Target, rabbit (Oryctolagus cuniculus) interleukin-4: RRGDIILPEVIKTLNILTERKTPCTKLMIADALAVPKNTTEREAVCRAATALRQFYLHHKVSWCFKEHGELGDLRLLRGLDRNLCSMAKLSNCPGKEARQTTLEDFLDRLKTAMQEKYSKRQS

Starting minibinder: MMTTKERVELYMEEAFKKLREILKETPDPNEAFNEFMEHADEMMDKMSKEDSDEFFLALDDLESKGELFKAAQ

Co-folded model of the target and the binder:
Amino acid sequence: RRGDIILPEVIKTLNILTERKTPCTKLMIADALAVPKNTTEREAVCRAATALRQFYLHHKVSWCFKEHGELGDLRLLRGLDRNLCSMAKLSNCPGKEARQTTLEDFLDRLKTAMQEKYSKRQS
Amino acid sequence: MMTTKERVELYMEEAFKKLREILKETPDPNEAFNEFMEHADEMMDKMSKEDSDEFFLALDDLESKGELFKAAQ
Repeated sequence: RRGDIILPEVIKTLNILTERKTPCTKLMIADALAVPKNTTEREAVCRAATALRQFYLHHKVSWCFKEHGELGDLRLLRGLDRNLCSMAKLSNCPGKEARQTTLEDFLDRLKTAMQEKYSKRQS
Repeated sequence: MMTTKERVELYMEEAFKKLREILKETPDPNEAFNEFMEHADEMMDKMSKEDSDEFFLALDDLESKGELFKAAQ
């Protein structure tokens, strides 16, 4: 029943991260949520996880979070990536996005998408 | 009395032992990494903030270089 608690946990993590107003949320991430209309939910979630992984593997990211004393937030981002991977059950997602957006915008849009997914489960 | 660096080295050894165990049972590298990091988070929850920050940064450095699995050998 781990799948039943993962989505609420993802939303909780996104609530915490989107309420942060730190300089590190202005860093750029691949705009993986700008997906074609026919993209499945699993594929969209997988692309989001891939974008997060590419984001936090970039050297400047961990330096930014360390400099501002917010490594706890970086841990939350890595936990978000892991939970998204678990939801998607996919290990490799095609497509590298050429466009970028801020982490703040990415997280806001991801939160909206996950809240919509959660709302559908409740019905 | 052990320094932060010395404690983190011991934590890294424990983490690498677990990663080797995970890799025996989980052949997909992405699944193995995700399982490993869940364990690492459990370890960090039991550490002081100073120890957990340095441990996290050590793992992050290896991962960013693509050397995490190699280091566990």

Nothing here is measured in a lab: every structure and every effect is a computed prediction.

## Trial 1

The binder takes M to E at position 37 and D to A at position 53, and predicted affinity is lower than for the starting design. The sites lie in its second and third helices, respectively. Neither design can be placed reliably on the target, so contacts offer no explanation.

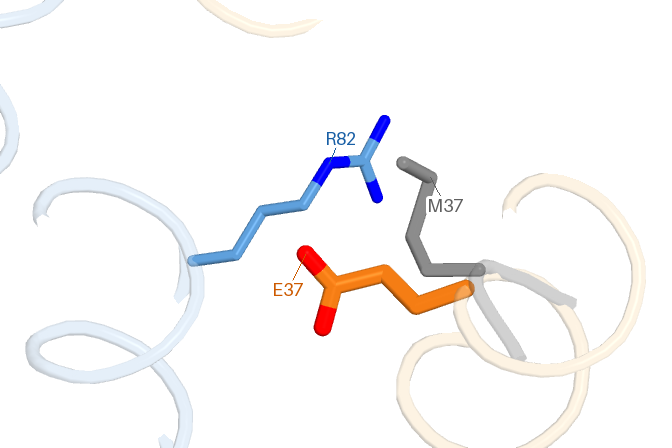
M to E at position 37 near target R82, with the old binder laid onto the new pose, the old side chain in gray, the new one in orange and the target in blue. Throughout, dashed lines are the polar contacts of just the one model drawn; the text follows the consensus of the predictions, so the two can differ.

## Trial 2

Three substitutions in helix 3, D to F at position 53, L to F at position 57 and D to W at position 60, are together expected to reduce affinity. Even with the added aromatic surface, the binding mode remains uncertain.

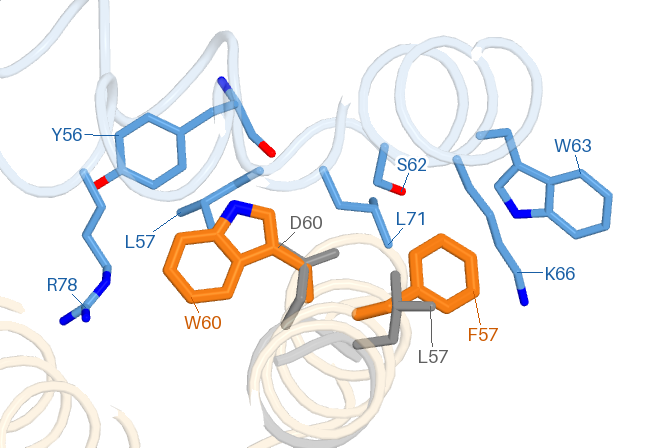
D to W at position 60 and L to F at position 57, with target Y56, L57, K66, L71 and R78.

## Trial 3

F to Y at position 56 and E to Y at position 63, both in helix 3, leave predicted affinity about the same. Neither tyrosine can be assigned a partner on the target, and the starting design is kept.

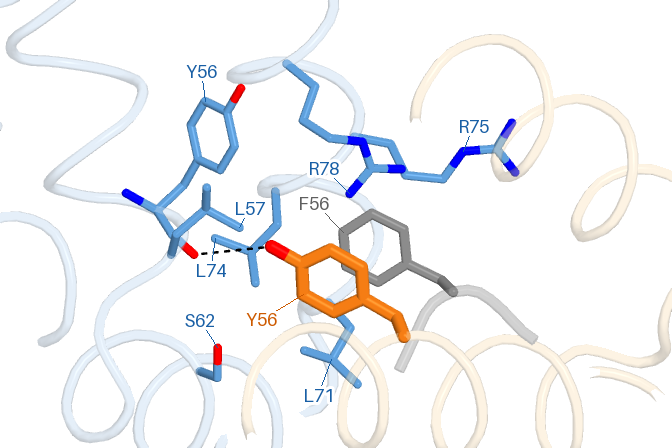
F to Y at position 56, with target L71, L74, R75 and R78.

## Trial 4

In helix 2, N to W at position 34 with M to H at position 37 is predicted to be harmless but no help. The two rings bring no clearer picture of how the binder docks and are not carried forward.

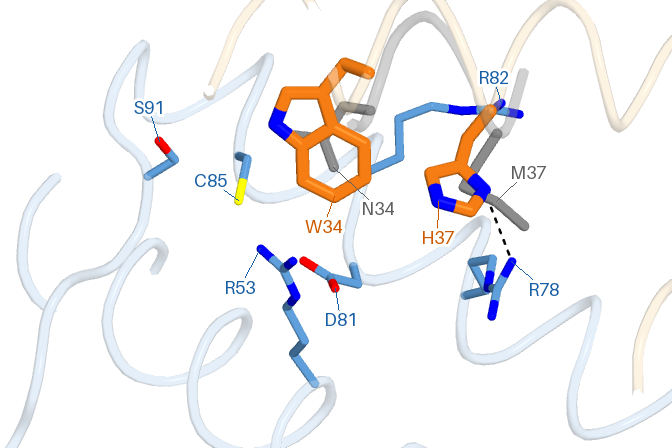
N to W at position 34 and M to H at position 37, with target R53, R78, R82 and C85.

## Trial 5

Predicted affinity is lower after F to D at position 56, E to D at position 63 and S to F at position 64. Helix 3 loses an aromatic group at one site and gains one at another, but without a dependable model of the complex the cause is unknown.

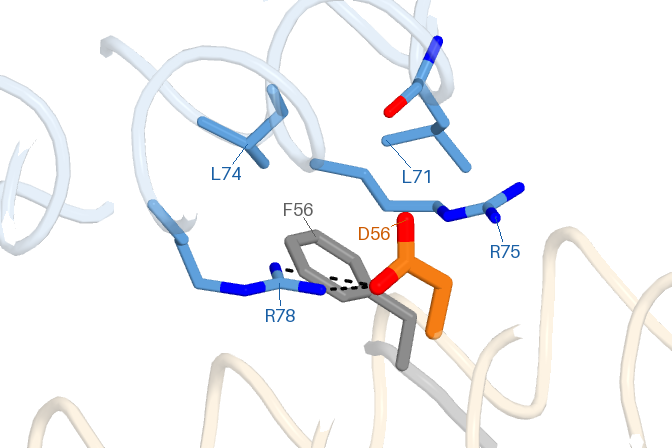
F to D at position 56, with target L71, L74, R75 and R78.

## Trial 6

N to Q at position 30 with M to S at position 37 is expected to enhance affinity slightly. The binder now has a defined place on the target. Along helix 2, Q30 rests against target R53 and S91, while S37 hydrogen-bonds to target R78 and touches R82. A small hydroxyl side chain may fit between these arginines better than methionine, though either substitution could be responsible. This becomes the best design so far.

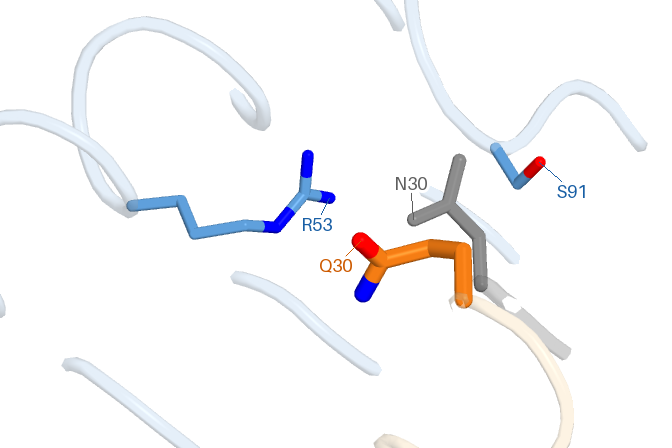
N to Q at position 30, with target R53 and S91.

## Trial 7

The combination of D to Y at position 28, Q to E at position 30 and D to Y at position 41 is predicted to be very harmful. Beforehand, the binder's loop residue D28 only grazes target S91, Q30 lies against target R53 and S91, and D41 in helix 2 forms salt bridges with target R75 and R82. Afterwards no reliable docking remains. Losing the carboxylate that links two arginines is a plausible cause, but it is not tested alone.

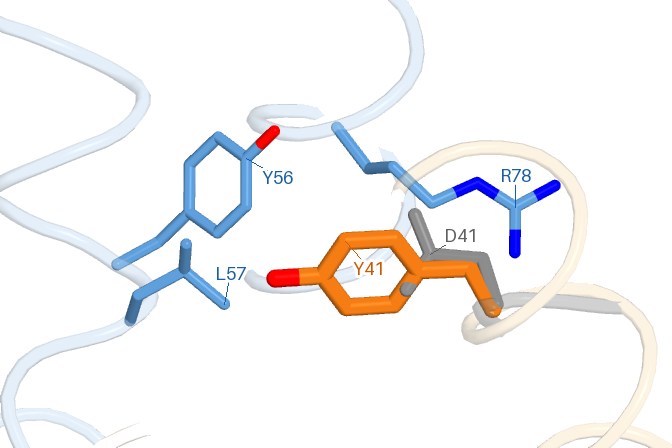
D to Y at position 41, with the old binder laid onto the new pose and target Y56, L57 and R78 drawn.

## Trial 8

With M to T at position 44 and F to R at position 56, predicted affinity is far lower. In the best design so far, M44 of helix 2 leans on target R75, and F56 sits among target L71, L74, R75 and R78. The variant has no well-defined binding mode. Arginine probably suits a patch of leucines and positive charges poorly, and the shorter threonine may also give up packing.

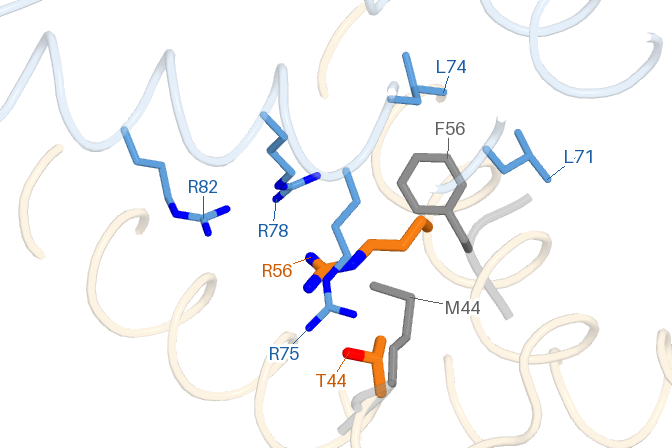
F to R at position 56 and M to T at position 44, with target L71, L74, R75, R78 and R82.

## Trial 9

A single substitution, Q to D at position 30, is expected to enhance affinity greatly. Where glutamine simply rests on target R53 and S91, aspartate forms a salt bridge with R53 and touches target N92. Its neighbours engage too: binder F33 meets target R53 and Y56, and binder N34 hydrogen-bonds to R53, although binder S37 loses its packing against target R82. The short acidic side chain seems to seat this end of helix 2 against the arginine, and it is carried forward.

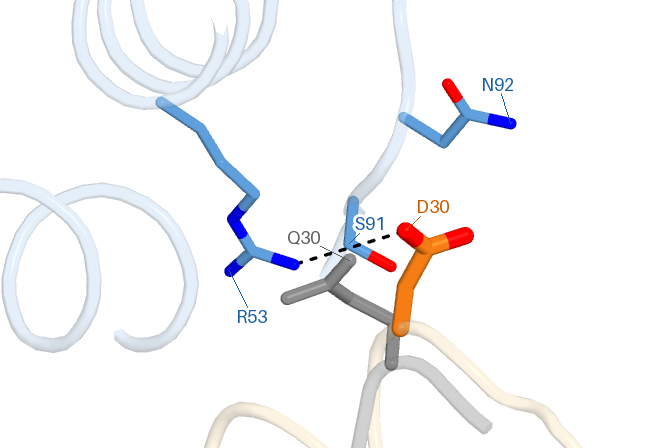
Q to D at position 30, with target R53, S91 and N92.

## Trial 10

D to W at position 45 is predicted to be very harmful. D45, in helix 2, forms a salt bridge with target R75, and with tryptophan there the binder can no longer be placed with confidence. The lost charge pair, the added bulk or both may be to blame.

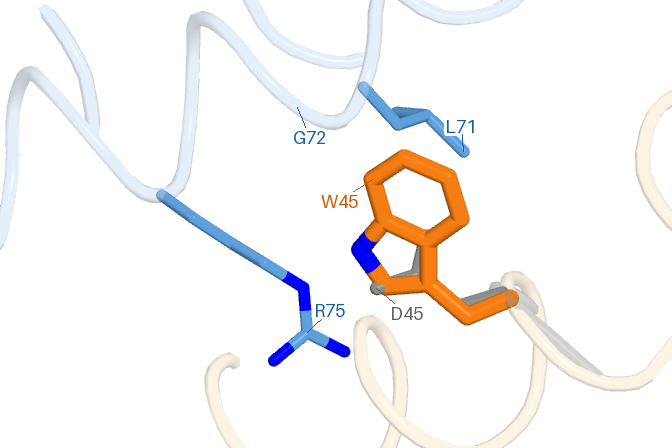
D to W at position 45, with the old binder laid onto the new pose beside target L71, G72 and R75.

## Trial 11

N to Q at position 34 and S to E at position 37 make predicted affinity much lower. N34 hydrogen-bonds to target R53 and touches R82, whereas Q34 only brushes that area. E37 replaces serine's hydrogen bonds to target R78 and R82 with a salt bridge to R78. Other salt bridges appear, but the one between binder D30 and target R53 is lost. The longer side chains may shift helix 2, costing more than the new charge pairs return.

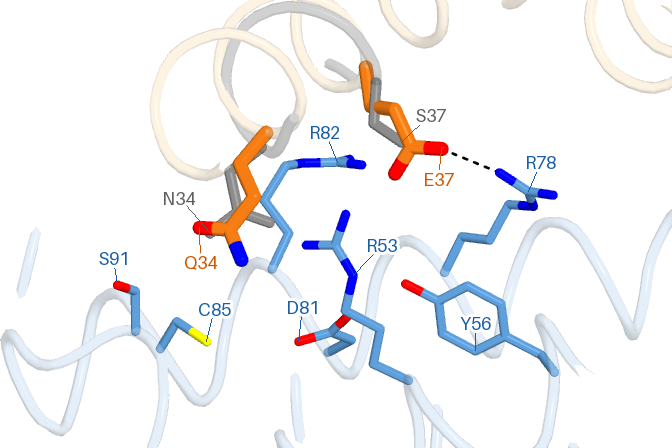
N to Q at position 34 and S to E at position 37, with target R53, R78, D81, R82 and C85.

## Trial 12

F to M at position 56 with D to E at position 60 is predicted to be helpful. Methionine covers the same target residues as phenylalanine: L71, L74, R75 and R78. Position 60 gives up a hydrogen bond to target S62 and a salt bridge with K66, and instead lies against target L57 and S62 and pairs with R78. Binder D41 also gains a backbone hydrogen bond to target R75, while binder S37 loses its bond to R78. Methionine's flexibility or glutamate's reach may improve the fit, and both substitutions are kept.

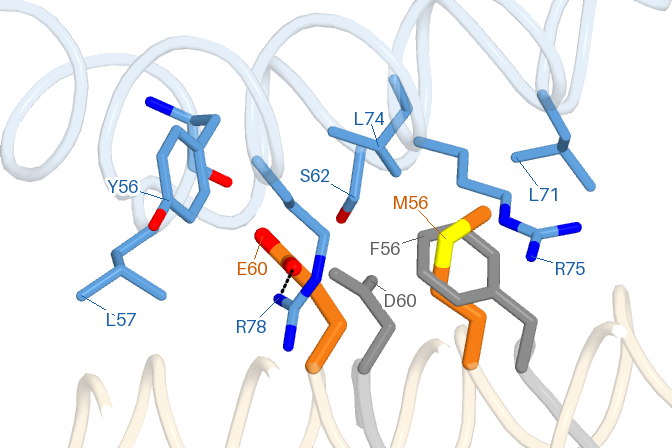
F to M at position 56 and D to E at position 60, with target L57, S62, L71, L74, R75 and R78.

## Trial 13

Predicted affinity is essentially unchanged by N to M at position 34 and S to D at position 37. M34 trades the hydrogen bond to target R53 for packing against R82 and C85, and D37 adds salt bridges with target R78 and R82. Binder F33 also leaves R53, so gains in the middle of helix 2 may cancel losses near its start. Neither substitution is kept.

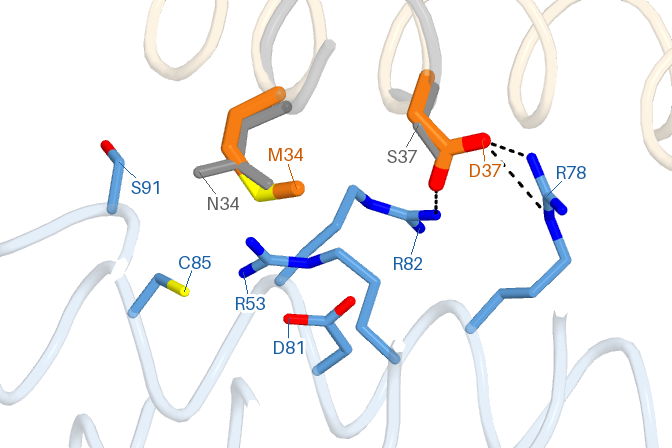
N to M at position 34 and S to D at position 37, with target R53, R78, R82 and C85.

## Trial 14

Together, E to L at position 31, E to N at position 60 and E to Y at position 63 are expected to reduce affinity sharply. L31, in helix 2, reaches target S91, where glutamate has no stable partner. N60 and Y63 still touch target L57, but the salt bridges from both positions to target R78 are gone. Removing three acids from a binder facing so many arginines probably outweighs the new contacts.

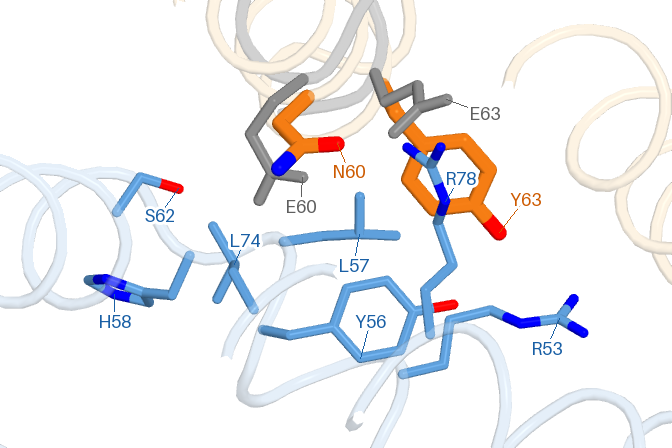
E to N at position 60 and E to Y at position 63, with target Y56, L57, S62 and R78.

## Trial 15

After M to Y at position 44 and E to D at position 60, predicted affinity is far lower. The best design so far has M44 against target R75 and E60 against target L57, S62 and R78, while the variant's placement is uncertain. Earlier designs dock with D60, which casts suspicion on the bulky tyrosine, but aspartate may behave differently alongside binder M56.

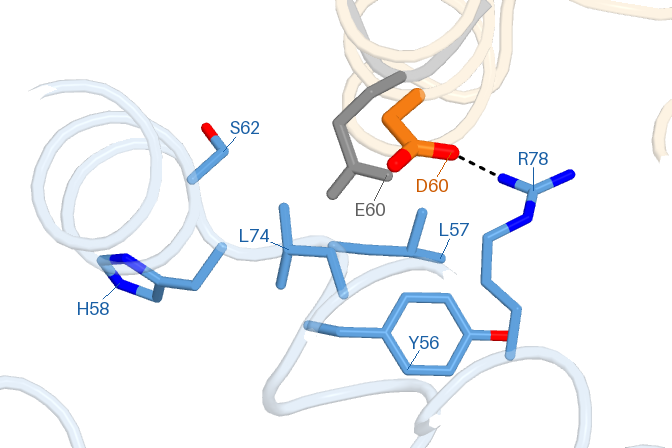
E to D at position 60, with target Y56, L57, S62 and R78.

## Trial 16

D to E at position 45 is predicted to be harmful. The charge is the same, yet the salt bridge with target R75 fades to a glancing contact, and binder M44 loses its hold on that arginine. Side-chain length therefore appears to matter here, down to a single methylene group.

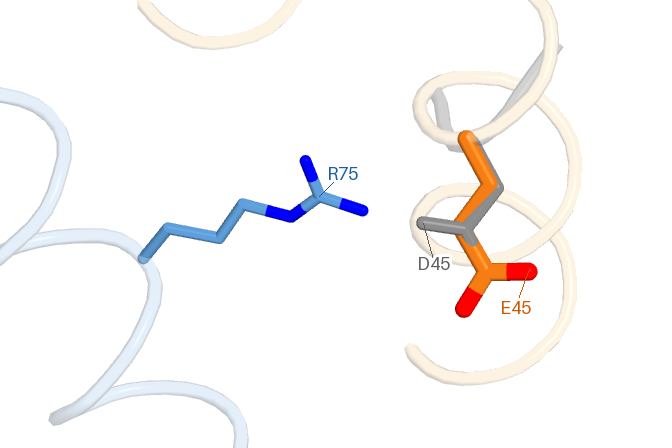
D to E at position 45, with target R75.

## Trial 17

Predicted affinity is higher with M to L at position 56, E to L at position 60 and S to A at position 64. Binder L56 stays on target L71, L74 and R78 but leaves R75. L60 gives up the salt bridge and lies against target Y56 and R78. A64 settles on target L57, which serine only skims, while binder E63 stops packing there.

A more nonpolar helix 3 plausibly suits the target's leucines, tyrosine ring and arginine stem, with E63 still present to pair with the charge of R78. All three substitutions are carried forward, and their separate effects are unknown.

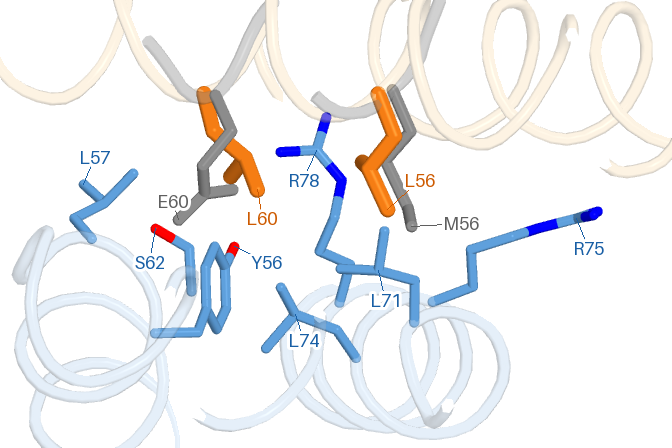
E to L at position 60 and M to L at position 56, with target Y56, L57, L71, L74 and R78.

## Trial 18

N to S at position 34 is expected to reduce affinity. Asparagine hydrogen-bonds to target R53 and S91, whereas serine makes only faint contact with target R1 and R82. Binder F33 also loses its contact with R53. Serine is probably too short to stand in for the amide, and new polar contacts elsewhere do not make up the difference.

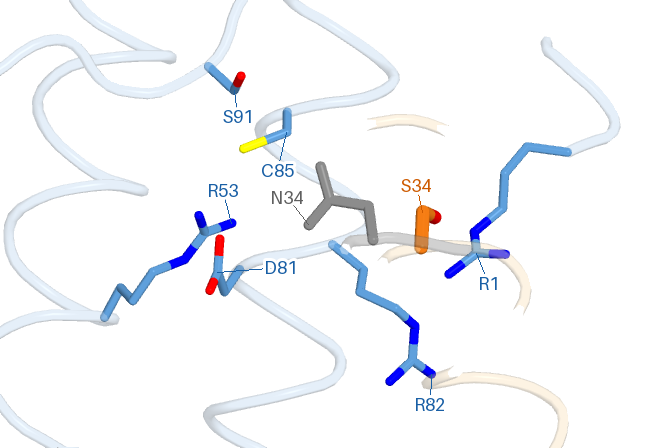
N to S at position 34, with target R1, R53, R82 and S91.

## Trial 19

F to D at position 33 with E to D at position 38, both in helix 2, is predicted to be harmful. Position 33 swaps packing against target R53 for a salt bridge with R82, and position 38 loses its contact with R82. The hydrogen bond from binder N34 to target R53 also disappears. Another acid at R82 seems a poor exchange for the hold on R53, although the shorter side chain at 38 may contribute.

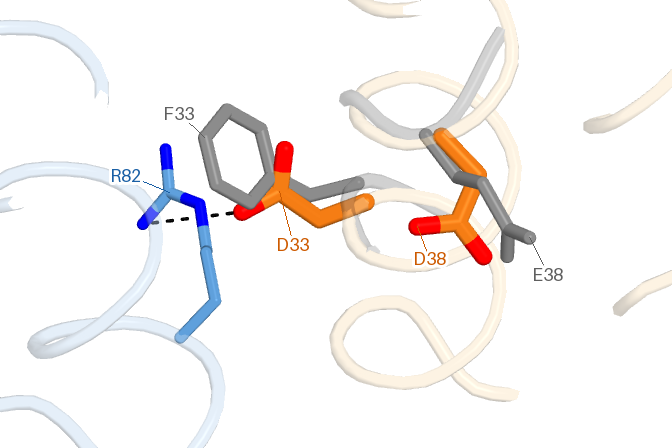
F to D at position 33 and E to D at position 38, with the old binder laid onto the new pose near target R82.

## The final design

The overall best is the design from trial 17, whose predicted affinity is far higher than that of the start and whose interface is modelled with confidence. It differs from the start in carrying D30, S37, L56, L60 and A64.

Final sequence: MMTTKERVELYMEEAFKKLREILKETPDPDEAFNEFSEHADEMMDKMSKEDSDEFLLALLDLEAKGELFKAAQ

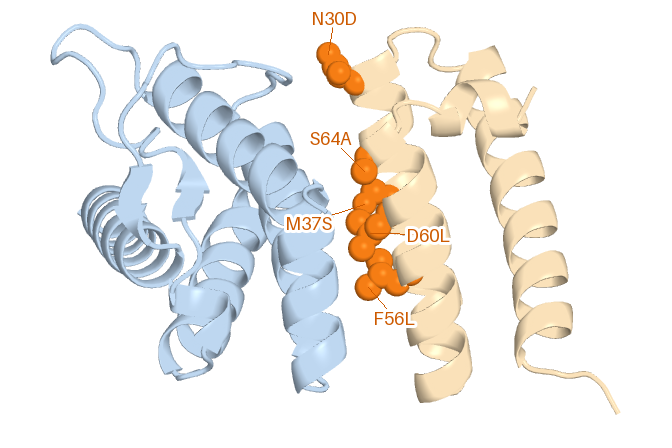
The whole final complex, with the target in pale blue, the binder in pale orange and the side chains that differ from the start as orange spheres.

## What this target wants from a binder

The predictions favor a helix 2 that meets the target's arginines with acidic and polar side chains of suitable length. Binder D41 pairs with target R75 and R82, D45 pairs with R75, and N34 and S37 hydrogen-bond to target R53 and R82, respectively. Binder F33 and M44 add nonpolar packing against R53 and R75. Aspartate at position 30 gives the clearest predicted gain from one substitution, although in the final model it rests on target S91 and no longer shows its salt bridge to R53.

On helix 3, they favor aliphatic side chains: leucine at 56 for target L71 and L74, leucine at 60 for target Y56 and R78, and alanine at 64 for target L57. The binder's own L57 covers target K66 and L71, and its E63 supplies an acid for R78.

The predictions argue most directly against enlarging binder D45 or shortening N34 to serine. Combined substitutions also caution against a charge at 56, glutamate at 37, tyrosine at 41, replacing F33 or M44, and removing the acids at both 60 and 63. Extra salt bridges bring no predicted benefit in the variants that give up contacts with target R53 to make them.